The target is a bacterial SnoaL-like domain-containing protein, or one domain of it: MTIRLPDAIAAYFAADKNGDEQALCECFTQDAVVVDEGNTYTGKSAIRNWMAHASKQYSYTVEPFAISDVGGRTVVTSHLVGDFPGSPLNLRYAFVLRKGKIAELEIAP

The starting design is an 89-residue minibinder: SERDTAPIFFVIPSKKGERDVTVNMLAIKDKNGKWKLDVTGFTVEDEDGEVEIEESELKDYFKGEKEYEEFEKEYEEIADEQKEYLESQ

A model of the two together, with the target as the first chain:
């Protein structure tokens, strides 16, 4: 399953798949904001901790299969399968890109 | 205007030796604020990489009518989900 993604977004999913926290952090701007499960993480330090916590809690795969541009956001829909409650499910990753990096990311159903 | 359009691309994965197909769509919001989806093409992988093809050629990439109908059902379901998301924004 291959969907064409903007470079920064492709790098995000690749780094996440490989468990490469440093590469994942480099996808974001310095003051980037992530919203996940209603929680907000601001700046690379908080985002790194968010990534590390998520990877410890569950084992899962992420398969992007749809992309659209909506209201200045690039929205990627991914199919997730793993040992988390409610698996499998689709999640929408709404990215705001700035100068080739992720400035904002919201993850929601 | 561009705020009234949304390009949409989604992949329907192969089943039982069929091919992955990317559906290319353009969503256009009319003057009443309602989104209308229009298919602009299909992309399949061939020996030279991914190529954009027309709907009339797409059936040739499936083993038979049943497999093509299953693709259409899944394509419509995903398109409906994308439309629902657009209207929720």
């Amino acid at each position: 399953m291959t969907i064409r993604l903007p470079d920064a977004i492709a790098a995000y999913f690749a780094a996440d798949k490989n468990g490469d926290e440093q590469a994942l952090c480099e996808c974001f701007t310095q003051d980037a904001v992530v919203v996940d499960e209603g929680n907000t993480y601001t700046g690379k330090s908080a985002i790194r901790n968010w990534m590390a916590h998520a990877s410890k809690q569950y084992s899962y795969t992420v398969e992007p299969f749809a992309i659209s541009d909506v209201g200045g956001r690039t929205v990627v829909t991914s199919h997730l399968v793993g040992d988390f409650p409610g698996s499998p499910l689709n999640l929408r990753y709404a990215f705001v890109l700035r100068k080739g990096k992720i400035a904002e990311l919201e993850i929601a159903p | 205007s561009e705020r009234d359009t949304a390009p949409i691309f989604f992949v329907i994965p192969s089943k039982k030796g069929e091919r992955d197909v990317t559906v290319n769509m353009l969503a256009i919001k009319d003057k009443n604020g309602k989104w209308k989806l229009d298919v602009t093409g299909f992309t399949v992988e061939d020996e030279d990489g991914e190529v954009e093809i027309e709907e009339s050629e797409l059936k040739d990439y499936f083993k038979g009518e049943k497999e093509y109908e299953e693709f259409e059902k899944e394509y419509e379901e995903i398109a409906d989900e994308q439309k629902e998301y657009l209207e929720s924004q």

The site covers the target's strand from F65 to V70, nearby V75, T77 and R92, and the N-terminus. The binder's first strand pairs with that target strand through backbone hydrogen bonds, while its second helix lies across the neighbouring side chains. All structures and outcomes here are computed, so statements about binding describe how good a modelled interface looks, with no experiment behind them. Each variant is made from the best design so far and compared with it.

## Variant 1

In the binder's first strand, I8 rests against target S68, while V11 touches target I3 and forms a backbone hydrogen bond with F65. What do I8A and V11E do together?

Predicted binding is much weaker, and the model finds no reliable placement for the binder. Both changes remove nonpolar surface, which may loosen the strand pairing.

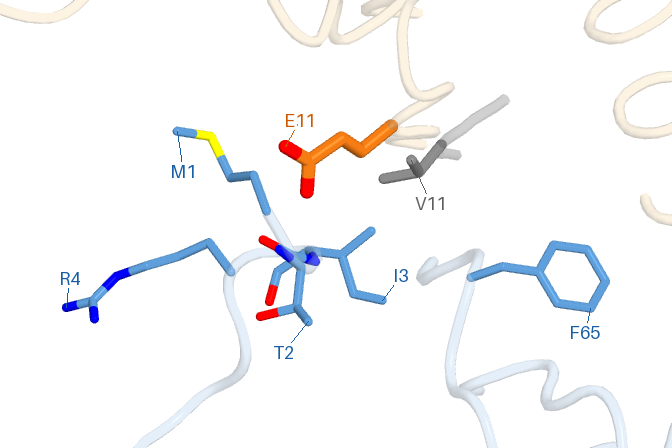
V11E beside target M1 to R4 and F65, with the old side chain gray, the new one orange and target residues blue. Dashes in these pictures mark polar contacts in a single prediction; the text follows the consensus of the predictions, so the two can differ.

## Variant 2

On the same binder strand, A6 grazes target D69 and P13 has no lasting contact. How does A6R with P13I fare?

The variant is far less likely to bind, by the model, and its position is uncertain. The sparse original contacts do not explain why.

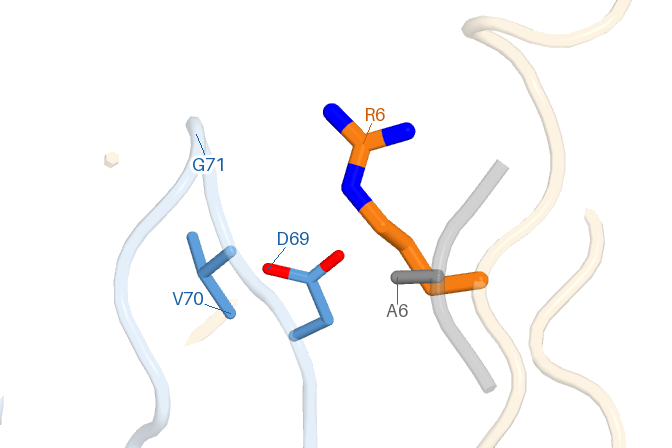
A6R near target D69, V70 and G71.

## Variant 3

The binder's strand residue F10 lies against target A66, and its helix residue L86 against target V70. What follows from F10E and L86I?

Predicted binding falls sharply, leaving no dependable complex. A carboxylate may suit the nonpolar A66 poorly, though isoleucine's different branching could also matter.

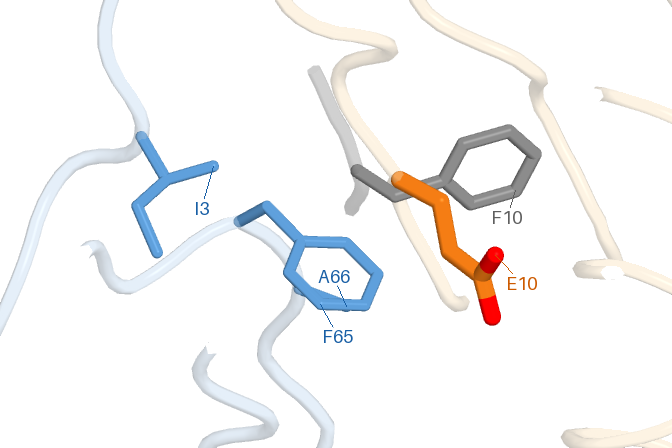
F10E with target I3, F65 and A66.

## Variant 4

Y85, in the binder's second helix, sits against target V75 and R92. What is the effect of Y85Q alone?

Binding becomes much less likely in the model, which cannot settle on an arrangement. The ring probably covers valine and the arginine stem in a way that a slimmer, polar glutamine cannot.

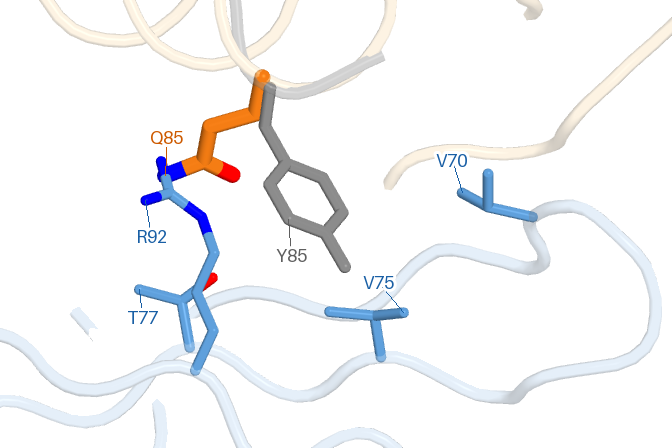
Y85Q overlaid on the earlier pose, with target V70, V75, T77 and R92.

## Variant 5

Binder I8 meets target S68, and binder V11 meets target I3 and F65. What if both become aromatic, through I8F and V11F?

Predicted binding is weaker, with no trustworthy placement. The rings keep the strand nonpolar but may be too bulky, and neither change can be singled out.

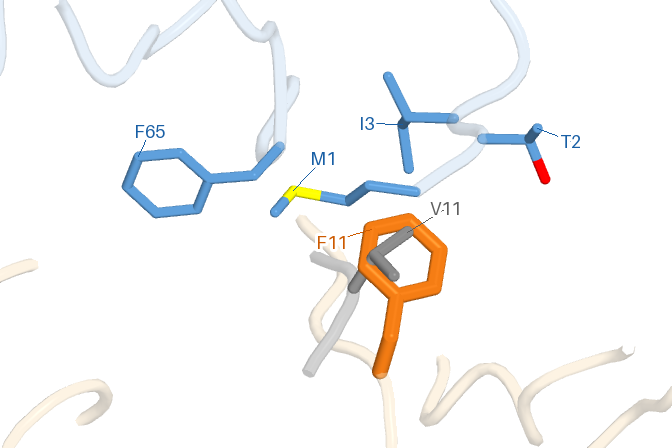
V11F overlaid on the earlier pose, with target M1 to I3 and F65.

## Variant 6

Binder A6 lightly contacts target D69, and binder V11 adjoins target I3 and F65. How do A6R and V11M combine?

The model rates binding far less likely and leaves the complex unresolved. Methionine favors strands less than valine does, a possible cause, but the arginine may contribute.

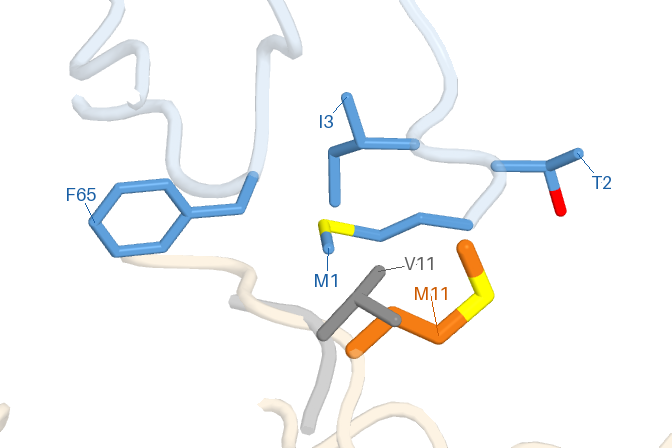
V11M on the earlier pose, beside target M1 to I3 and F65.

## Variant 7

Binder A6 and I8 lie by target D69 and S68, respectively. What comes of A6Q with I8V?

Predicted binding is much weaker. No reliable structure emerges, and the old contacts do not account for so large a response.

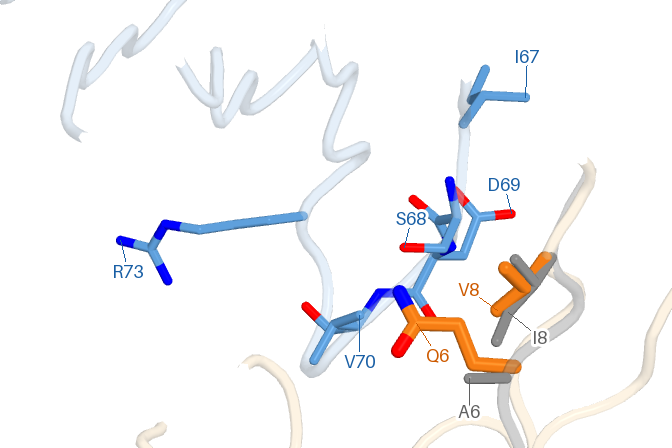
I8V and A6Q on the earlier pose, with target I67 to V70 and R73.

## Variant 8

Binder V11 contacts target I3 and F65, while Q82 in the binder's helix hydrogen-bonds to target T77. What happens with V11L and Q82V?

The variant is much less likely to bind, by the model, and has no settled position. Valine cannot make glutamine's side-chain hydrogen bond, and leucine reshapes the strand's surface, so either could be responsible.

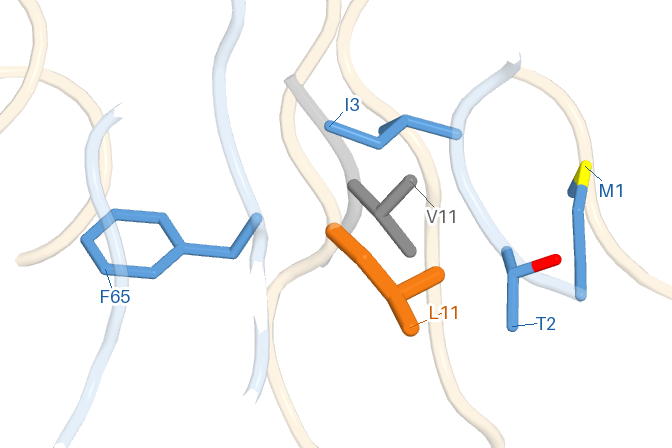
V11L near target M1 to I3 and F65.

## Variant 9

Binder V11 sits by target I3 and F65, and binder Y85 covers target V75 and R92. Where do V11W and Y85E lead?

Predicted binding drops steeply, with no dependable placement. Although glutamate could in principle pair with R92, variant 4 suggests that losing the ring is costly, and tryptophan may add crowding. The starting design remains the best design so far.

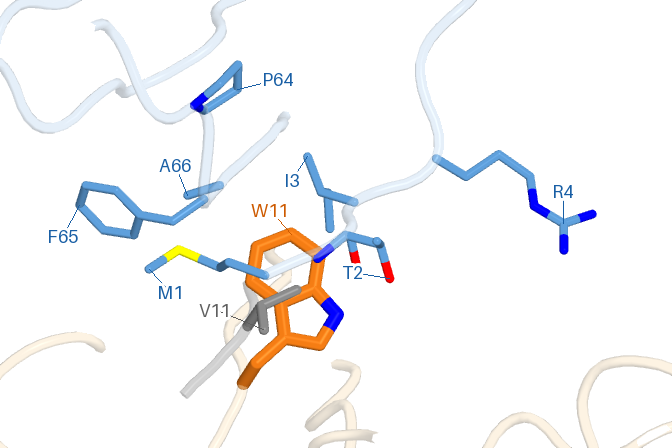
V11W on the earlier pose, with target M1 to R4 and P64 to A66.

## Variant 10

In the binder's first strand, D4 has no stable contact, while P7 leans on target D69 and shares a backbone hydrogen bond with it. What do D4I and P7D bring?

Predicted binding is much stronger, and both changes are carried forward. The binder shifts: I4 brushes target V70 and G71, D7 keeps the backbone bond, T5 gains one with target G71, and F9 now also meets target S68 and D69. Binder I8 and F10 lose their packing against target S68 and A66, and V11 loses its bond to target F65.

Replacing proline frees a backbone NH and may let the strand pairing extend, while isoleucine offers target V70 a nonpolar neighbour. Their contributions cannot be separated.

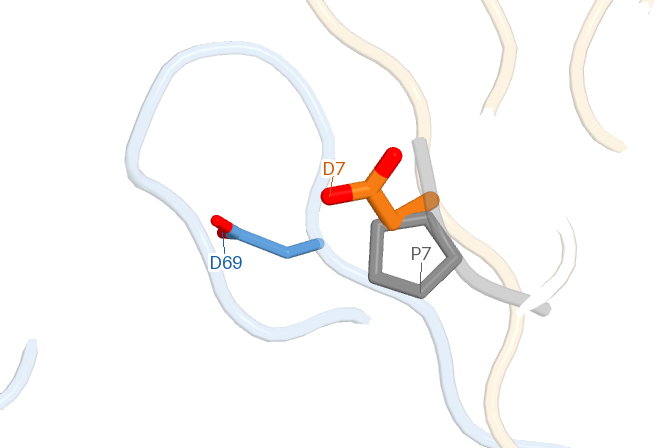
P7D beside target D69.

## Variant 11

Binder V11 now forms a backbone hydrogen bond with target T2 and nestles against I3 and R4. How does V11E fare in this setting?

By the model, binding is far less likely, and the binder cannot be placed with confidence. Valine's compact nonpolar shape seems to matter more than a possible charge pair with target R4.

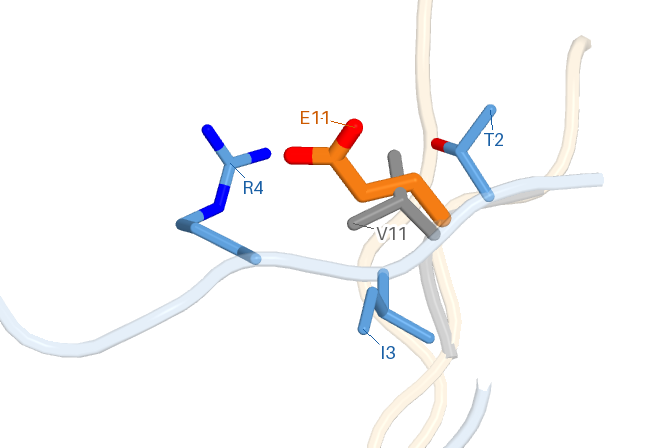
V11E overlaid on the earlier pose, with target T2, I3 and R4.

## Variant 12

With binder V11 still against target T2, I3 and R4, what does the uncharged change V11M do?

Predicted binding is again much weaker, without a reliable complex. Being nonpolar is apparently not enough, and valine's short, branched, strand-favoring shape probably counts too.

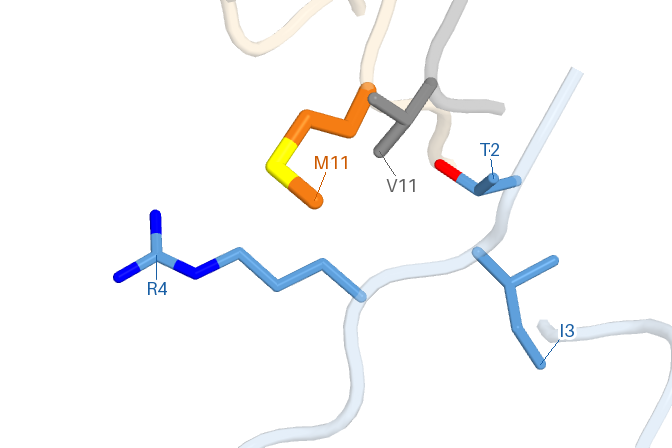
V11M beside target T2, I3 and R4.

## Variant 13

Binder I8 now only skims target I67 and S68, while binder Q82 hydrogen-bonds to target S68 and touches V70. What results from I8A with Q82V?

The model finds this variant more likely to bind, making it the best design so far. A8 keeps the light contacts, and V82 stays against target V70 without the hydrogen bond. Binder D7 also comes close to the like-charged target D69.

Valine may suit the nonpolar patch around V70, though neither change is isolated. Both appeared in earlier losing pairs, so the accompanying change or the shifted pose probably matters.

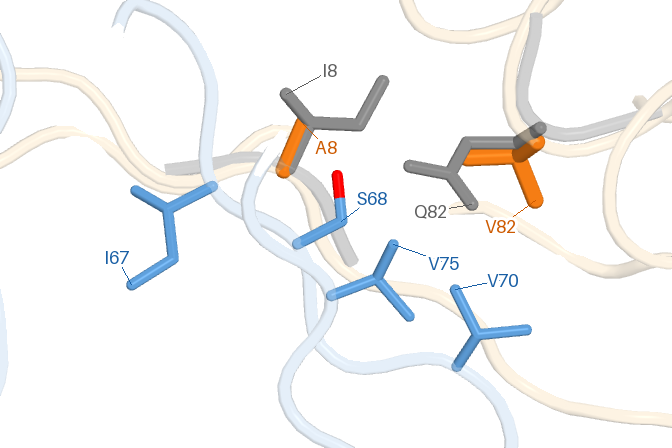
Q82V and I8A with target I67, S68, V70 and V75.

## Variant 14

In the updated binder, V11 touches target T2, I3 and R4 and keeps its backbone bond to T2. What does V11E do here?

It greatly weakens predicted binding. E11 retains the backbone bond but rests only against R4, and binder F9 loses its backbone bond to target I67 and its contact with S68. A poor fit at position 11 seems to spread along the strand.

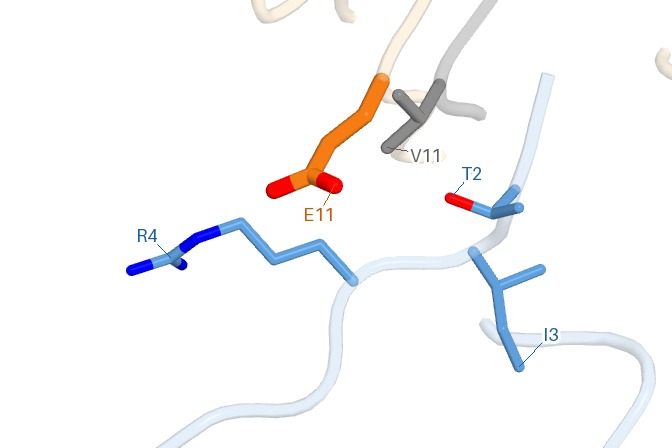
V11E with target T2, I3 and R4.

## Variant 15

Binder F9 spans target I67, S68 and D69, with a backbone bond to I67, and the binder's helix residue E74 touches target M1. What about F9V with E74Y?

Binding is much less likely, according to the model. V9 keeps only the backbone bond, while Y74 still meets M1 and adds a hydrogen bond to the backbone of target F65. Losing the phenyl ring's coverage plausibly outweighs that addition, but neither change is tested alone.

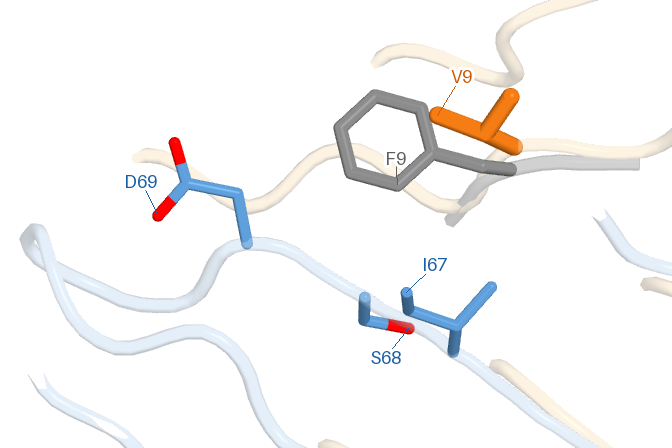
F9V beside target I67, S68 and D69.

## Variant 16

Binder A6 grazes target D69 and V70, and binder E74 contacts target M1. How does A6R with E74I turn out?

Predicted binding is far weaker, and the arrangement is uncertain. Every variant containing A6R has fared poorly, but always with a second change, so arginine is only a suspect.

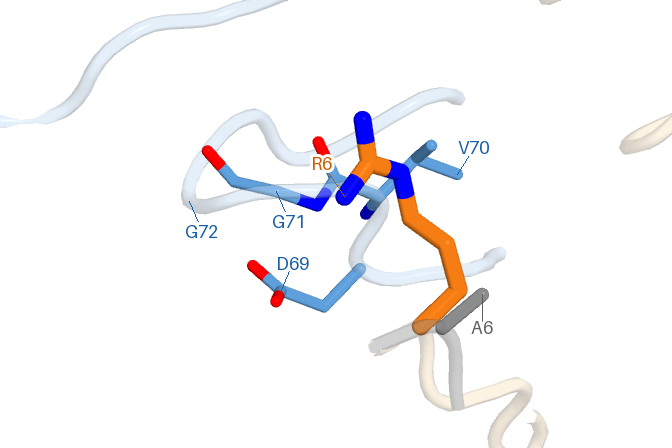
A6R on the earlier pose, near target D69 to G72.

## Variant 17

F62 lies in a binder loop and makes no persistent contact with the target. What is the effect of F62M?

Predicted binding is essentially unchanged, and the change is not kept. M62 makes no lasting contact either, as expected for a position away from the interface.

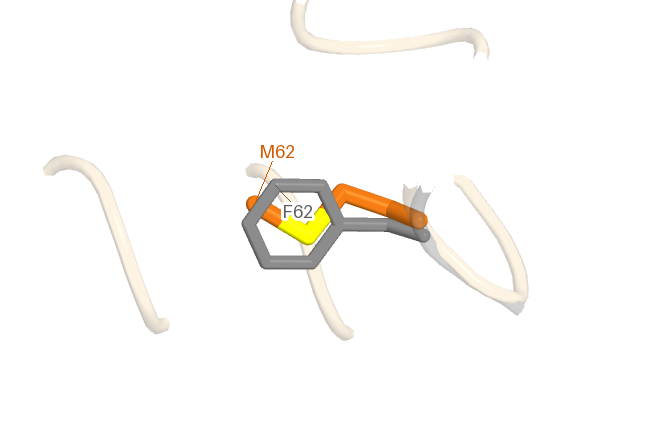
F62M, with no target residue close enough to draw.

## Variant 18

On the binder's helix, I78 brushes target A66 and S68, and Y85 covers target V70, V75, R92 and A94. What do I78W and Y85W produce?

The variant is far less likely to bind, by the model. W78 presses against target A66, I67 and S68, and W85 adds target R73 to the tyrosine's contacts. These gains do not explain the loss, though the larger rings might keep the helix from seating well.

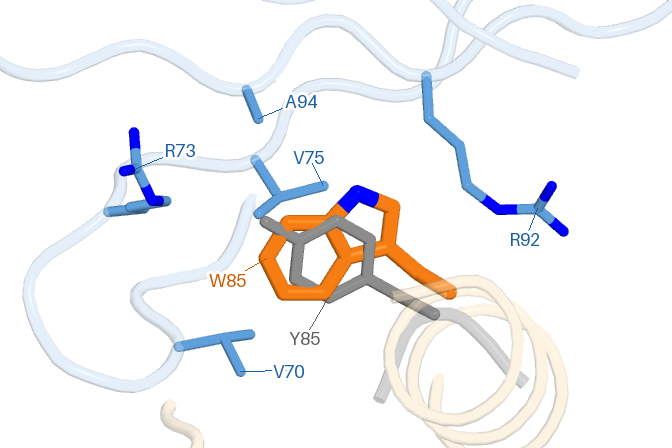
Y85W among target V70, R73, V75, R92 and A94.

## Variant 19

Binder I78 makes only glancing contact with target A66 and S68. What does I78A do?

Predicted binding is stronger, and the change is kept. A78 just reaches A66, while binder E77 gains contact with target F65, and binder E81 with target F65 and T77. Binder V11 loses its packing against target T2 and I3, and binder E84 its salt bridge to target R92. A small, helix-favoring alanine probably lets the helix settle better onto the sheet.

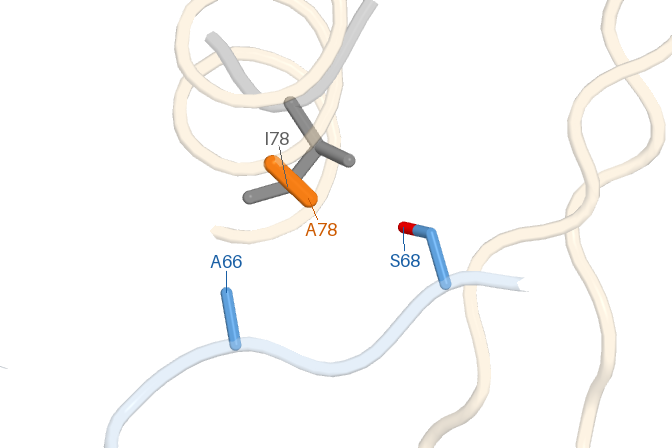
I78A near target A66 and S68.

## What the target wants

The best design overall is variant 19, carrying D4I, P7D, I8A, I78A and Q82V: SERITADAFFVIPSKKGERDVTVNMLAIKDKNGKWKLDVTGFTVEDEDGEVEIEESELKDYFKGEKEYEEFEKEYEEAADEVKEYLESQ

Its interface is modelled with confidence, and its predicted binding is much stronger than the starting design's.

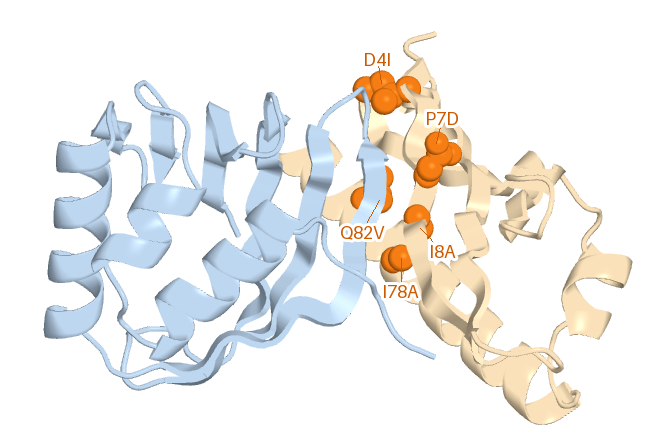
The whole final complex, with the target pale blue, the binder pale orange and side chains that differ from the start as orange spheres.

The predictions favor a binder strand whose positions 5, 7 and 9 make backbone bonds with target G71, D69 and I67. That pairing appears when a nonpolar residue at 4 accompanies the removal of proline at 7. Binder position 11, beside target T2 and R4, favors compact valine over glutamate or methionine. Phenylalanine at 9 also seems valuable, on the evidence of a paired change.

On the binder's helix, the predictions favor tyrosine at 85 over target V70, V75 and A94, and small alanine at 78. In the best model, nonpolar binder residues at 4, 82 and 86 gather around target V70, while binder E81 hydrogen-bonds to target N90 and forms a salt bridge with R92.

The predictions argue against giving up the ring at 85 or placing a long or charged side chain at 11. Less certainly, they disfavor arginine at 6 and tryptophan at 78 or 85, since these never appear alone. At this site, modelled binding seems to depend more on how well the strand and helix sit than on added bulk.